Mutations in an antibody Fv modelled against FlgD

The starting design was an antibody Fv, a heavy and a light variable domain, and the modelling could not settle on where it sat on its target. That target was the flagellar basal-body rod modification protein FlgD from Sphingomonas, possibly just one domain of it. All the structures and changes in binding described here came from computation, and none from experiment.

Target sequence: MQYSQVEQSIQQTGVLRNMLDKLSSDDLTSAGQLIGKTAEFDSSVSGFSDDNPAEWRWTFGAKPTTLEAEVLDSAGQVVARAQVTADSSGTFTWDGALAAGGKAKEGTYVLRLTAKAADGSTIPANLTSVGKVQEVVSREGELWAGIGGVALPLAKLTRVAA

Starting design: VH: EVQLQQSGAELVRPGASVKLSCTASGFTYDDYSAHWVKQRPEQGLEWIGRILLDDGVTRYAPKFQDKATITADTSSNTAYLQLSSLTSEDTAVYYCTRISESAHYDGVYWGQGTTLTVSS VL: DIQMTQTTSSLSASLGDRVTISCRASQDILGLLNWYQQKPDGTVKLLIYYTSQLQSGVPSRFSGSGSGTDYSLTISNLEQEDIATYFCQQDLGKLSTFGGGTKLEIK

Here is the predicted structure of the unmutated complex.
């Protein structure tokens, strides 16, 4: 099921490229069409709220043997850790559960992935932030998407899905 | 907290070039773009252009396409505005601004401005 | 190009007054309208973004409204520190453009 949704997003690449071309021309009519859609941004930053879990997608150039996820708050403090299935790609979703117990405050969070090969060497990750676009705003001549209470610049948009 | 410090005032002759700088301190994880804005004496604000800080991609207002060059040095967290073939029309205060994703929707910062005087 | 017009270039008011500054766009800007304050010393800061959203640290006596092509900034209970020039800015399209500014003085 999850892989079928990813394949559908990939097959929409032509639609994404057309939308990105319109966004690079700064046509806000095209940007308004993003509201309500799920978008990916070239960023490790995601928003968390009670109604919007933080979500990231990742890829590696080689399959890791181990993969650990750390969630950092806006001050750079690790607030959660998880072992995730070590695969060359995947999605990490965080519901705000703190390592210390309880629930995280709504706000901005960063995912840090540590992936190791069988020989113990580190494998670098490509990481995107995933979320539903709630609004589009403008700041200083740039368009931004509002996702989970955070703003990400549309210039960083890499994928859109219905 | 993010603070933007711009280079000092410049007095230059017509026909010369000048390079203005804007250095950010109090780093946020997510700085995305740096912008430059011009204000002539007793006049309004004009957007010059911007640079995306992670890949160096620029965009300029058409009026400034052949006048301004915006660059950045990520290792020093500094953005630059180079102005060429200076004329009296370039006499103005130049502001830099930064947009940061680490602040919710309100992460917009302005530098103090740099006065450029072009005089023979 | 989207042109922004502030027809009132200068405005005088008394302390405690309610002041409204108008801004009109040459086309629909879908609420992508910001307000900036420039103090006499040249310091510029964002007051309001997206028509009506108050920037952190800005006093609640500032408010914004509008839609389509017509927008306004309201300052209630005018204070001495509000002496400044106020600019609107649109962020629709490729180019960001500013209004000509409205200079506010206290008589």
């Amino acid at each position: 099921m999850q892989y079928s949704q990813v394949e559908q997003s990939i097959q929409q690449t032509g639609v994404l490229r057309n939308m990105l071309d319109k966004l690079s021309s700064d046509d806000l009519t095209s940007a308004g069409q993003l509201i309500g859609k799920t978008a990916e941004f070239d960023s490790s930053v995601s928003g968390f709220s009670d109604d919007n879990p933080a979500e990231w997608r990742w890829t590696f150039g080689a399959k890791p043997t181990t993969l650990e996820a750390e969630v950092l708050d806006s001050a750079g403090q690790v607030v959660a850790r998880a072992q995730v299935t070590a695969d060359s790609s995947g999605t990490f979703t965080w519901d705000g559960a703190l390592a210390a117990g309880g629930k995280a405050k709504e706000g901005t969070y960063v995912l840090r992935l540590t992936a190791k090969a069988a020989d113990g060497s580190t494998i670098p990750a490509n990481l995107t932030s995933v979320g539903k676009v709630q609004e589009v705003v403008s700041r200083e001549g740039e368009l931004w998407a509002g996702i989970g209470g955070v703003a990400l610049p549309l210039a960083k948009l890499t994928r859109v899905a219905a | 907290e993010v603070q933007l410090q711009q280079s000092g005032a410049e007095l230059v002759r017509p026909g010369a070039s000048v390079k203005l700088s804007c250095t950010a301190s109090g780093f946020t994880y997510d700085d995305y773009s740096a912008h430059w804005v011009k204000q002539r004496p007793e006049q309004g604000l004009e957007w010059i252009g911007r640079i995306l800080l992670d890949d160096g991609v620029t965009r300029y207002a058409p009026k400034f396409q052949d006048k301004a060059t915006i660059t950045a040095d990520t290792s020093s967290n500094t953005a630059y505005l180079q102005l060429s073939s200076l004329t009296s029309e370039d006499t103005a205060v130049y502001y830099c601004t930064r947009i940061s994703e680490s602040a919710h929707y309100d992460g917009v910062y302005w530098g103090q401005g740099t006065t450029l005087t072009v005089s023979s | 190009d989207i042109q922004m017009t502030q027809t009132t270039s200068s405005l005088s008011a008394s302390l405690g007054d309610r002041v409204t500054i108008s801004c009109r766009a040459s086309q629909d800007i879908l609420g992508l309208l910001n307000w900036y304050q420039q103090k006499p010393d040249g310091t510029v800061k964002l007051l309001i973004y997206y028509t009506s959203q108050l920037q952190s640290g800005v006093p609640s006596r500032f408010s914004g409204s509008g839609s389509g092509t017509d927008y306004s900034l309201t300052i209630s209970n005018l204070e001495q520190e509000d002496i400044a020039t106020y600019f609107c800015q649109q962020d629709l399209g490729k180019l960001s453009t500013f209004g000509g500014g409205t200079k506010l003085e206290i008589k």

Residues were numbered sequentially along each chain. Each candidate was built on the current lead and compared with it.

1. Heavy Asp30Ile, in CDR-H1, was predicted to strengthen binding greatly. With aspartate there had been no reliable placement to inspect. Now the Fv had one, with the isoleucine resting against target Val45 on a strand. A branched hydrocarbon probably suited that spot better than a carboxylate, which is costly to strip of water. This candidate became the current lead.

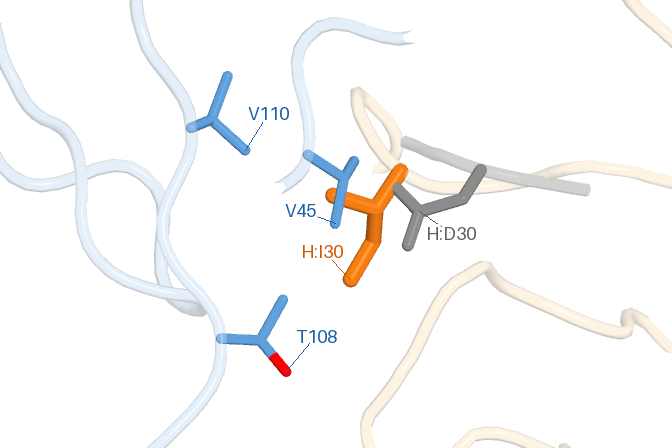
Heavy Asp30Ile near target Val45, Thr108 and Val110, with the old side chain gray, the new one orange and the target's residues blue. Dashes in these pictures mark polar contacts in a single prediction; the text follows the consensus of the predictions, so the two can differ.

2. For heavy Ser102Tyr, in CDR-H3, the predicted effect was strongly negative. The serine's backbone had formed a hydrogen bond with the backbone of target Ala151. The tyrosine lay against target Thr108 instead, and although heavy His104 picked up target Ala151, heavy Glu101 lost target Leu152. The ring may have been too bulky for the loop to stay seated, and the lead was unchanged.

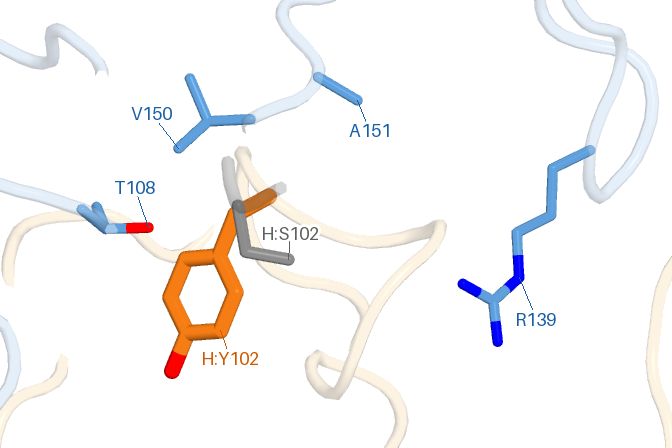
Heavy Ser102Tyr with target Thr108, Arg139, Val150 and Ala151.

3. Heavy Glu101Tyr/light Gly93Ser was superior by the score. The CDR-H3 glutamate had made a hydrogen bond to target Ser43 and a salt bridge to Lys156, while lying against the target's nonpolar Val45, Leu152 and Pro153. Tyrosine gave up those polar links, kept the nonpolar contacts, added target Trp144 and bonded backbone to backbone with target Ala151. Next along the loop, heavy Ser102 now used its backbone to bond with target Arg139, and heavy Ala103 paired with the backbone of target Gly149. In CDR-L3, the serine only grazed the target, much as glycine had. An aromatic ring on a hydrophobic patch seemed the likelier source of the gain, but the mutations were not separated. Both were carried forward.

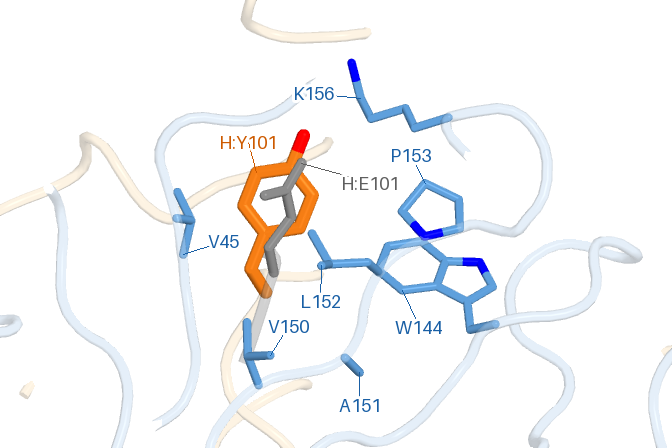
Heavy Glu101Tyr among target Val45, Trp144, Ala151, Leu152, Pro153 and Lys156.

4. Heavy Ile30Val/Tyr101Arg was predicted to be very harmful. Isoleucine had been touching target Val45 and Thr108, whereas the shorter valine merely brushed target Ser74. Arginine retained target Val45 and the backbone bond to Ala151, but lost Trp144, Leu152 and Pro153. Nonpolar contact thus shrank at both positions, and either could have driven the decline. The current lead stayed.

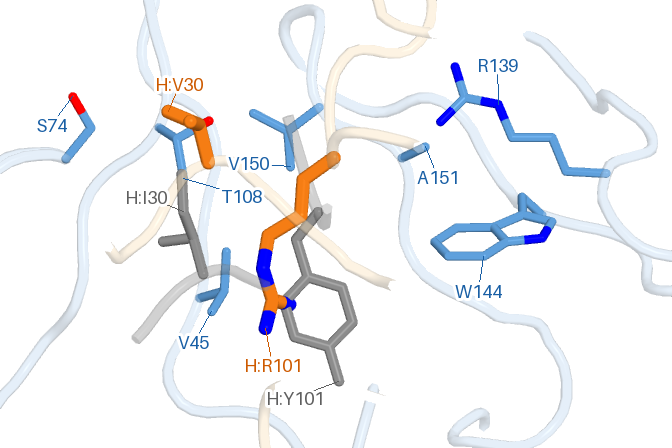
Heavy Ile30Val/Tyr101Arg with target Val45, Ser74, Thr108, Trp144 and Ala151.

5. Heavy Asp54Tyr/Ala103Gly came out far inferior by the score. In CDR-H2, a salt bridge to target Lys156 gave way to a ring lying against that lysine and target Pro153. In CDR-H3, alanine had nestled against target Gly149 and Val150, but glycine hardly reached Gly149 and lost the backbone hydrogen bond to it. The Fv shifted, and heavy Phe27 left the target's Ser74 to Gly76 loop. Glycine may have loosened CDR-H3, though the tyrosine could also have been responsible. Neither was kept.

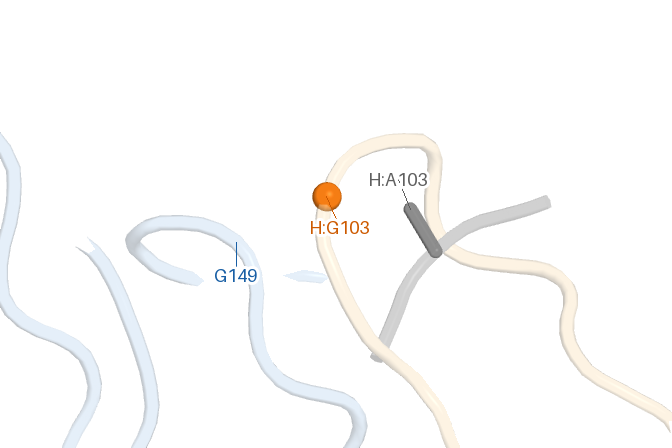
Heavy Ala103Gly beside target Gly149, with the old binder laid onto the new pose.

6. Heavy Tyr32Ala/light Leu92Asp was predicted to weaken binding sharply. The CDR-H1 tyrosine had covered target Trp144 and Pro153, and alanine reached only the tryptophan. The CDR-L3 leucine had leaned on target Lys22 and Leu23, with a backbone hydrogen bond to the latter. Aspartate lost all of this and just skimmed target Ser138, Gly141 and Glu142. The Fv moved, and heavy Ile30 slid off target Val45. Removing a large nonpolar surface from each chain plausibly unseated it, and the candidate was dropped.

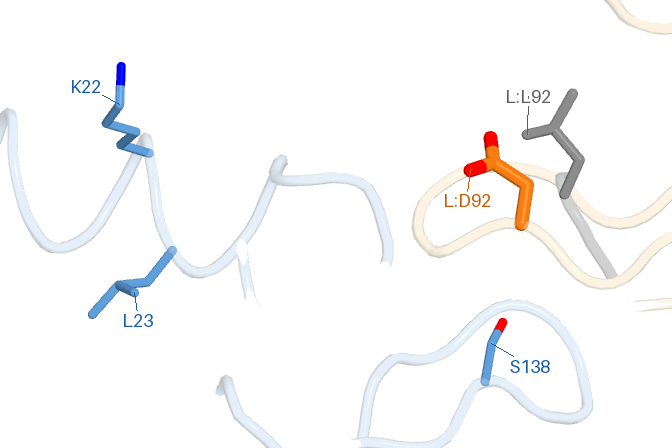
Light Leu92Asp with target Lys22, Leu23 and Ser138.

7. The predicted effect of heavy Ile30Pro/Tyr101Phe was negative. Proline had no lasting contact where isoleucine had met target Val45 and Thr108. Phenylalanine preserved most of the tyrosine's interactions, missing only target Pro153. Heavy Phe27 again came away from the target's Ser74 to Gly76 loop, which suggested that proline had reshaped CDR-H1, although a role for the missing hydroxyl could not be excluded. The lead held.

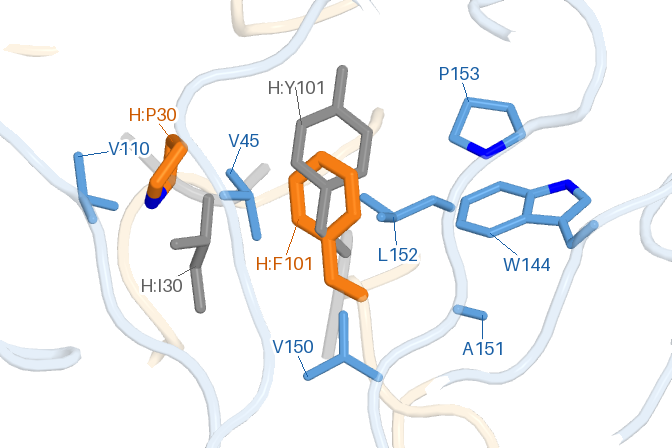
Heavy Ile30Pro/Tyr101Phe with target Val45, Val110, Trp144, Leu152 and Pro153.

8. Light Tyr49Lys/Ser93Glu was predicted to be harmful. The framework tyrosine had rested on target Val137, while lysine only glanced off target Glu140. The serine had sat loosely near target Asp21, Lys22, Glu140 and Gly141, and glutamate kept just a faint touch on Gly141. Light Leu30 also lost target Ser24, and heavy Ile30 lost target Val45. A new negative charge near the target's acidic residues may have been unwelcome, but its effect was not isolated. Both mutations were discarded.

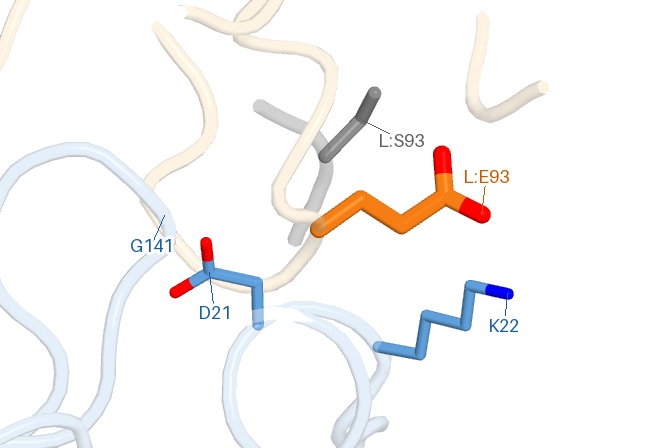
Light Ser93Glu near target Asp21, Lys22 and Gly141.

9. Heavy Ser100Leu, in CDR-H3, was predicted to be harmless, with no real gain. Both residues formed a hydrogen bond to target Arg139 through their backbone, and leucine added no contact. Elsewhere, light Lys94 lost touch with target Glu142. The side chain here apparently mattered little, and serine remained.

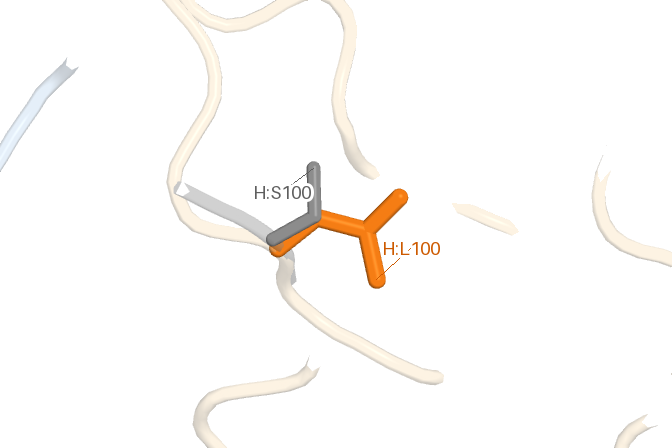
Heavy Ser100Leu, with no target residue close enough to be drawn.

10. Heavy Asp54His/light Tyr49Ser was about level by the score. The aspartate's salt bridge to target Lys156 disappeared, as did the tyrosine's contact with target Val137, and neither replacement engaged the target consistently. Unless the changes offset each other, both interactions were dispensable. That pointed suspicion in candidates 5 and 8 toward the particular replacements or their companion mutations. The current lead stood.

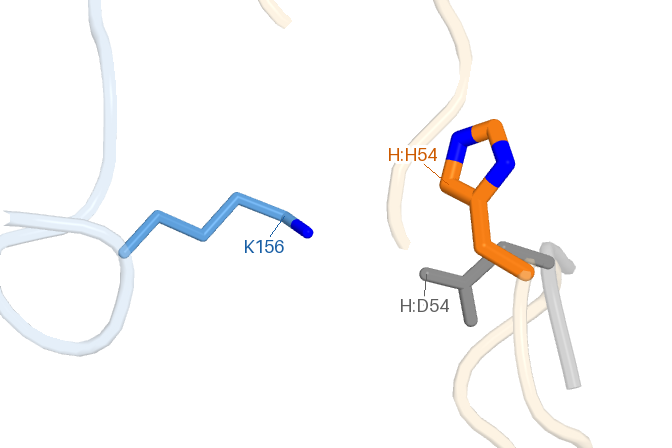
Heavy Asp54His with target Lys156.

11. For heavy Asp54Glu, the predicted effect was positive. Glutamate kept the salt bridge to target Lys156 with a side chain one carbon longer. The new contacts appeared elsewhere: heavy Phe27 reached target Leu72, heavy Ile30 added target Ser74, and heavy His104 formed a hydrogen bond to the backbone of target Glu106. Since the bridge itself had seemed dispensable, the extra reach perhaps helped by letting the other loops settle while the charges stayed paired. This became the current lead.

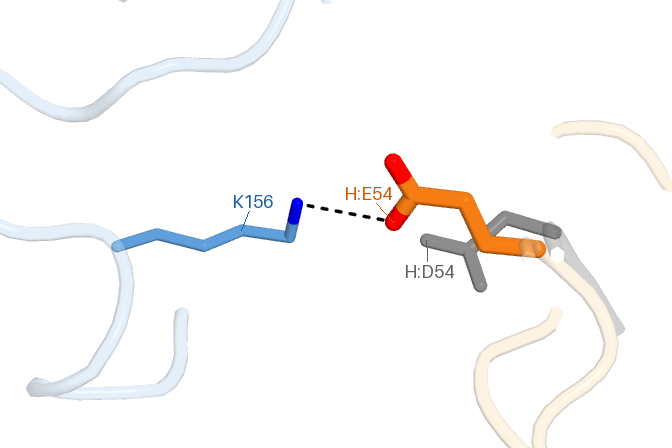
Heavy Asp54Glu with target Lys156.

12. Heavy Ser102Gly/light Leu32Gln was predicted to weaken binding severely. Glycine lost the serine's backbone bond to target Arg139 and made only fleeting contacts. In CDR-L1, leucine had touched target Leu23, Leu28 and Ser138, and the polar glutamine kept only Ser138. The bonds from heavy Ala103 to target Gly149 and from heavy His104 to target Glu106 also vanished, and new salt bridges to target Glu142 did not compensate. A floppier CDR-H3, a polar group beside the target's leucines, or both could have been the cause. The candidate was set aside.

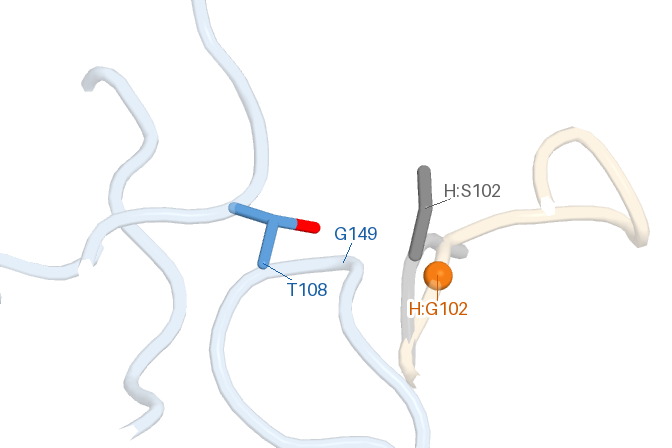
Heavy Ser102Gly with target Thr108 and Gly149.

13. Light Leu32Val left predicted binding essentially unchanged. Like glutamine, valine held target Ser138 and lost Leu23 and Leu28, so that loss alone was unlikely to explain candidate 12. Other contacts were traded, with heavy Arg59 gaining a salt bridge to target Glu142 and heavy Ile99 leaving target Trp144. The exchanges may have balanced out, and the lead kept its leucine.

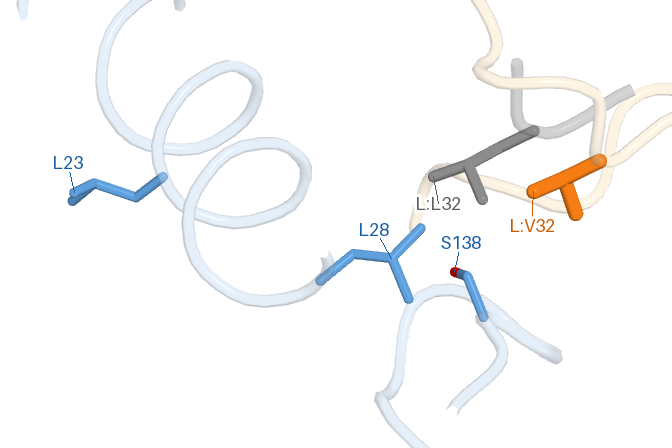
Light Leu32Val with target Leu23, Leu28 and Ser138.

14. Heavy Ser102Gly/Ala103Leu was inferior by the score. This time glycine retained the backbone bond to target Arg139. Leucine preserved the alanine's interactions with target Gly149 and Val150 and added Glu135 and Ala151. Yet heavy Ile30 lost target Val45, heavy Ile99 lost target Trp144, and heavy His104 lost its bond to target Glu106. Added bulk or added flexibility may have disturbed the wider fit, and neither mutation was adopted.

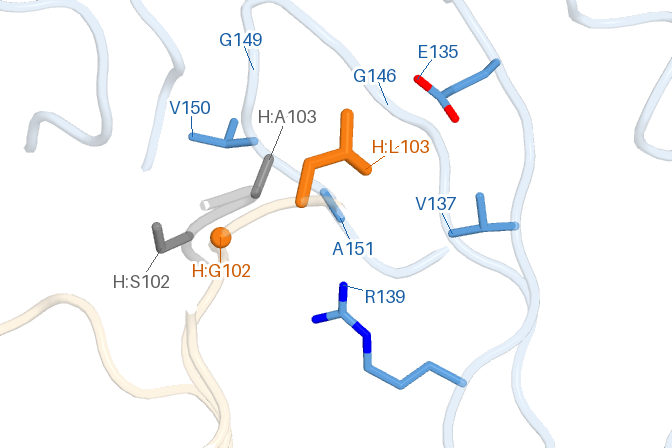
Heavy Ser102Gly/Ala103Leu with target Glu135, Arg139, Gly149, Val150 and Ala151.

The best design overall was candidate 11, carrying heavy Asp30Ile/Asp54Glu/Glu101Tyr and light Gly93Ser. It was predicted to bind far better than the start, and its modelled interface was confident.

Final design: VH: EVQLQQSGAELVRPGASVKLSCTASGFTYIDYSAHWVKQRPEQGLEWIGRILLEDGVTRYAPKFQDKATITADTSSNTAYLQLSSLTSEDTAVYYCTRISYSAHYDGVYWGQGTTLTVSS VL: DIQMTQTTSSLSASLGDRVTISCRASQDILGLLNWYQQKPDGTVKLLIYYTSQLQSGVPSRFSGSGSGTDYSLTISNLEQEDIATYFCQQDLSKLSTFGGGTKLEIK

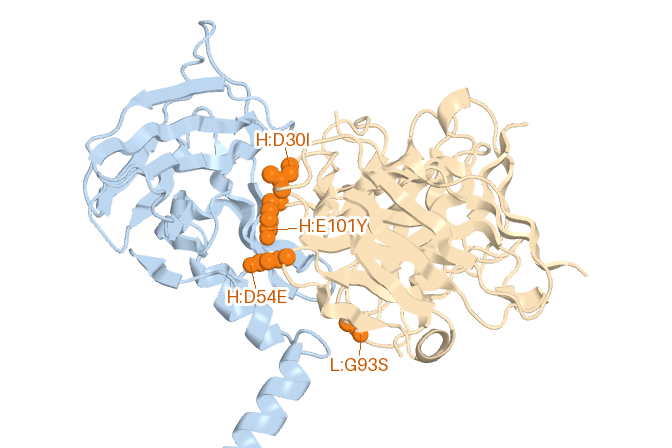
The whole final complex, with the target pale blue, the binder pale orange and the side chains that differ from the start as orange spheres.

Taken together, the predictions favored nonpolar coverage of the target's strands. Isoleucine at heavy 30, against target Val45, gave the largest gain from a single mutation. The best design also had tyrosines at heavy 101 and 32 over target Trp144 and Pro153, heavy Phe27 against the target's Ser74 to Gly76 loop, and leucine at light 92 on target Leu23. Small residues, serine and alanine, were favored at heavy 102 and 103, where the CDR-H3 backbone bonded to target Arg139 and Gly149. Among the polar contacts, glutamate was preferred at heavy 54, facing target Lys156, while heavy Ser33, His35 and Arg50 engaged target Glu140 but were never varied. Heavy 100 and light 32 and 49 tolerated some substitution.

The predictions argued most directly against aspartate at heavy 30 and a large ring at heavy 102. On the weaker evidence of paired mutations, they also discouraged valine or proline at heavy 30, alanine at heavy 32, a charge at heavy 101, glycine at heavy 102 or 103, leucine at heavy 103, and acidic residues at light 92 or 93.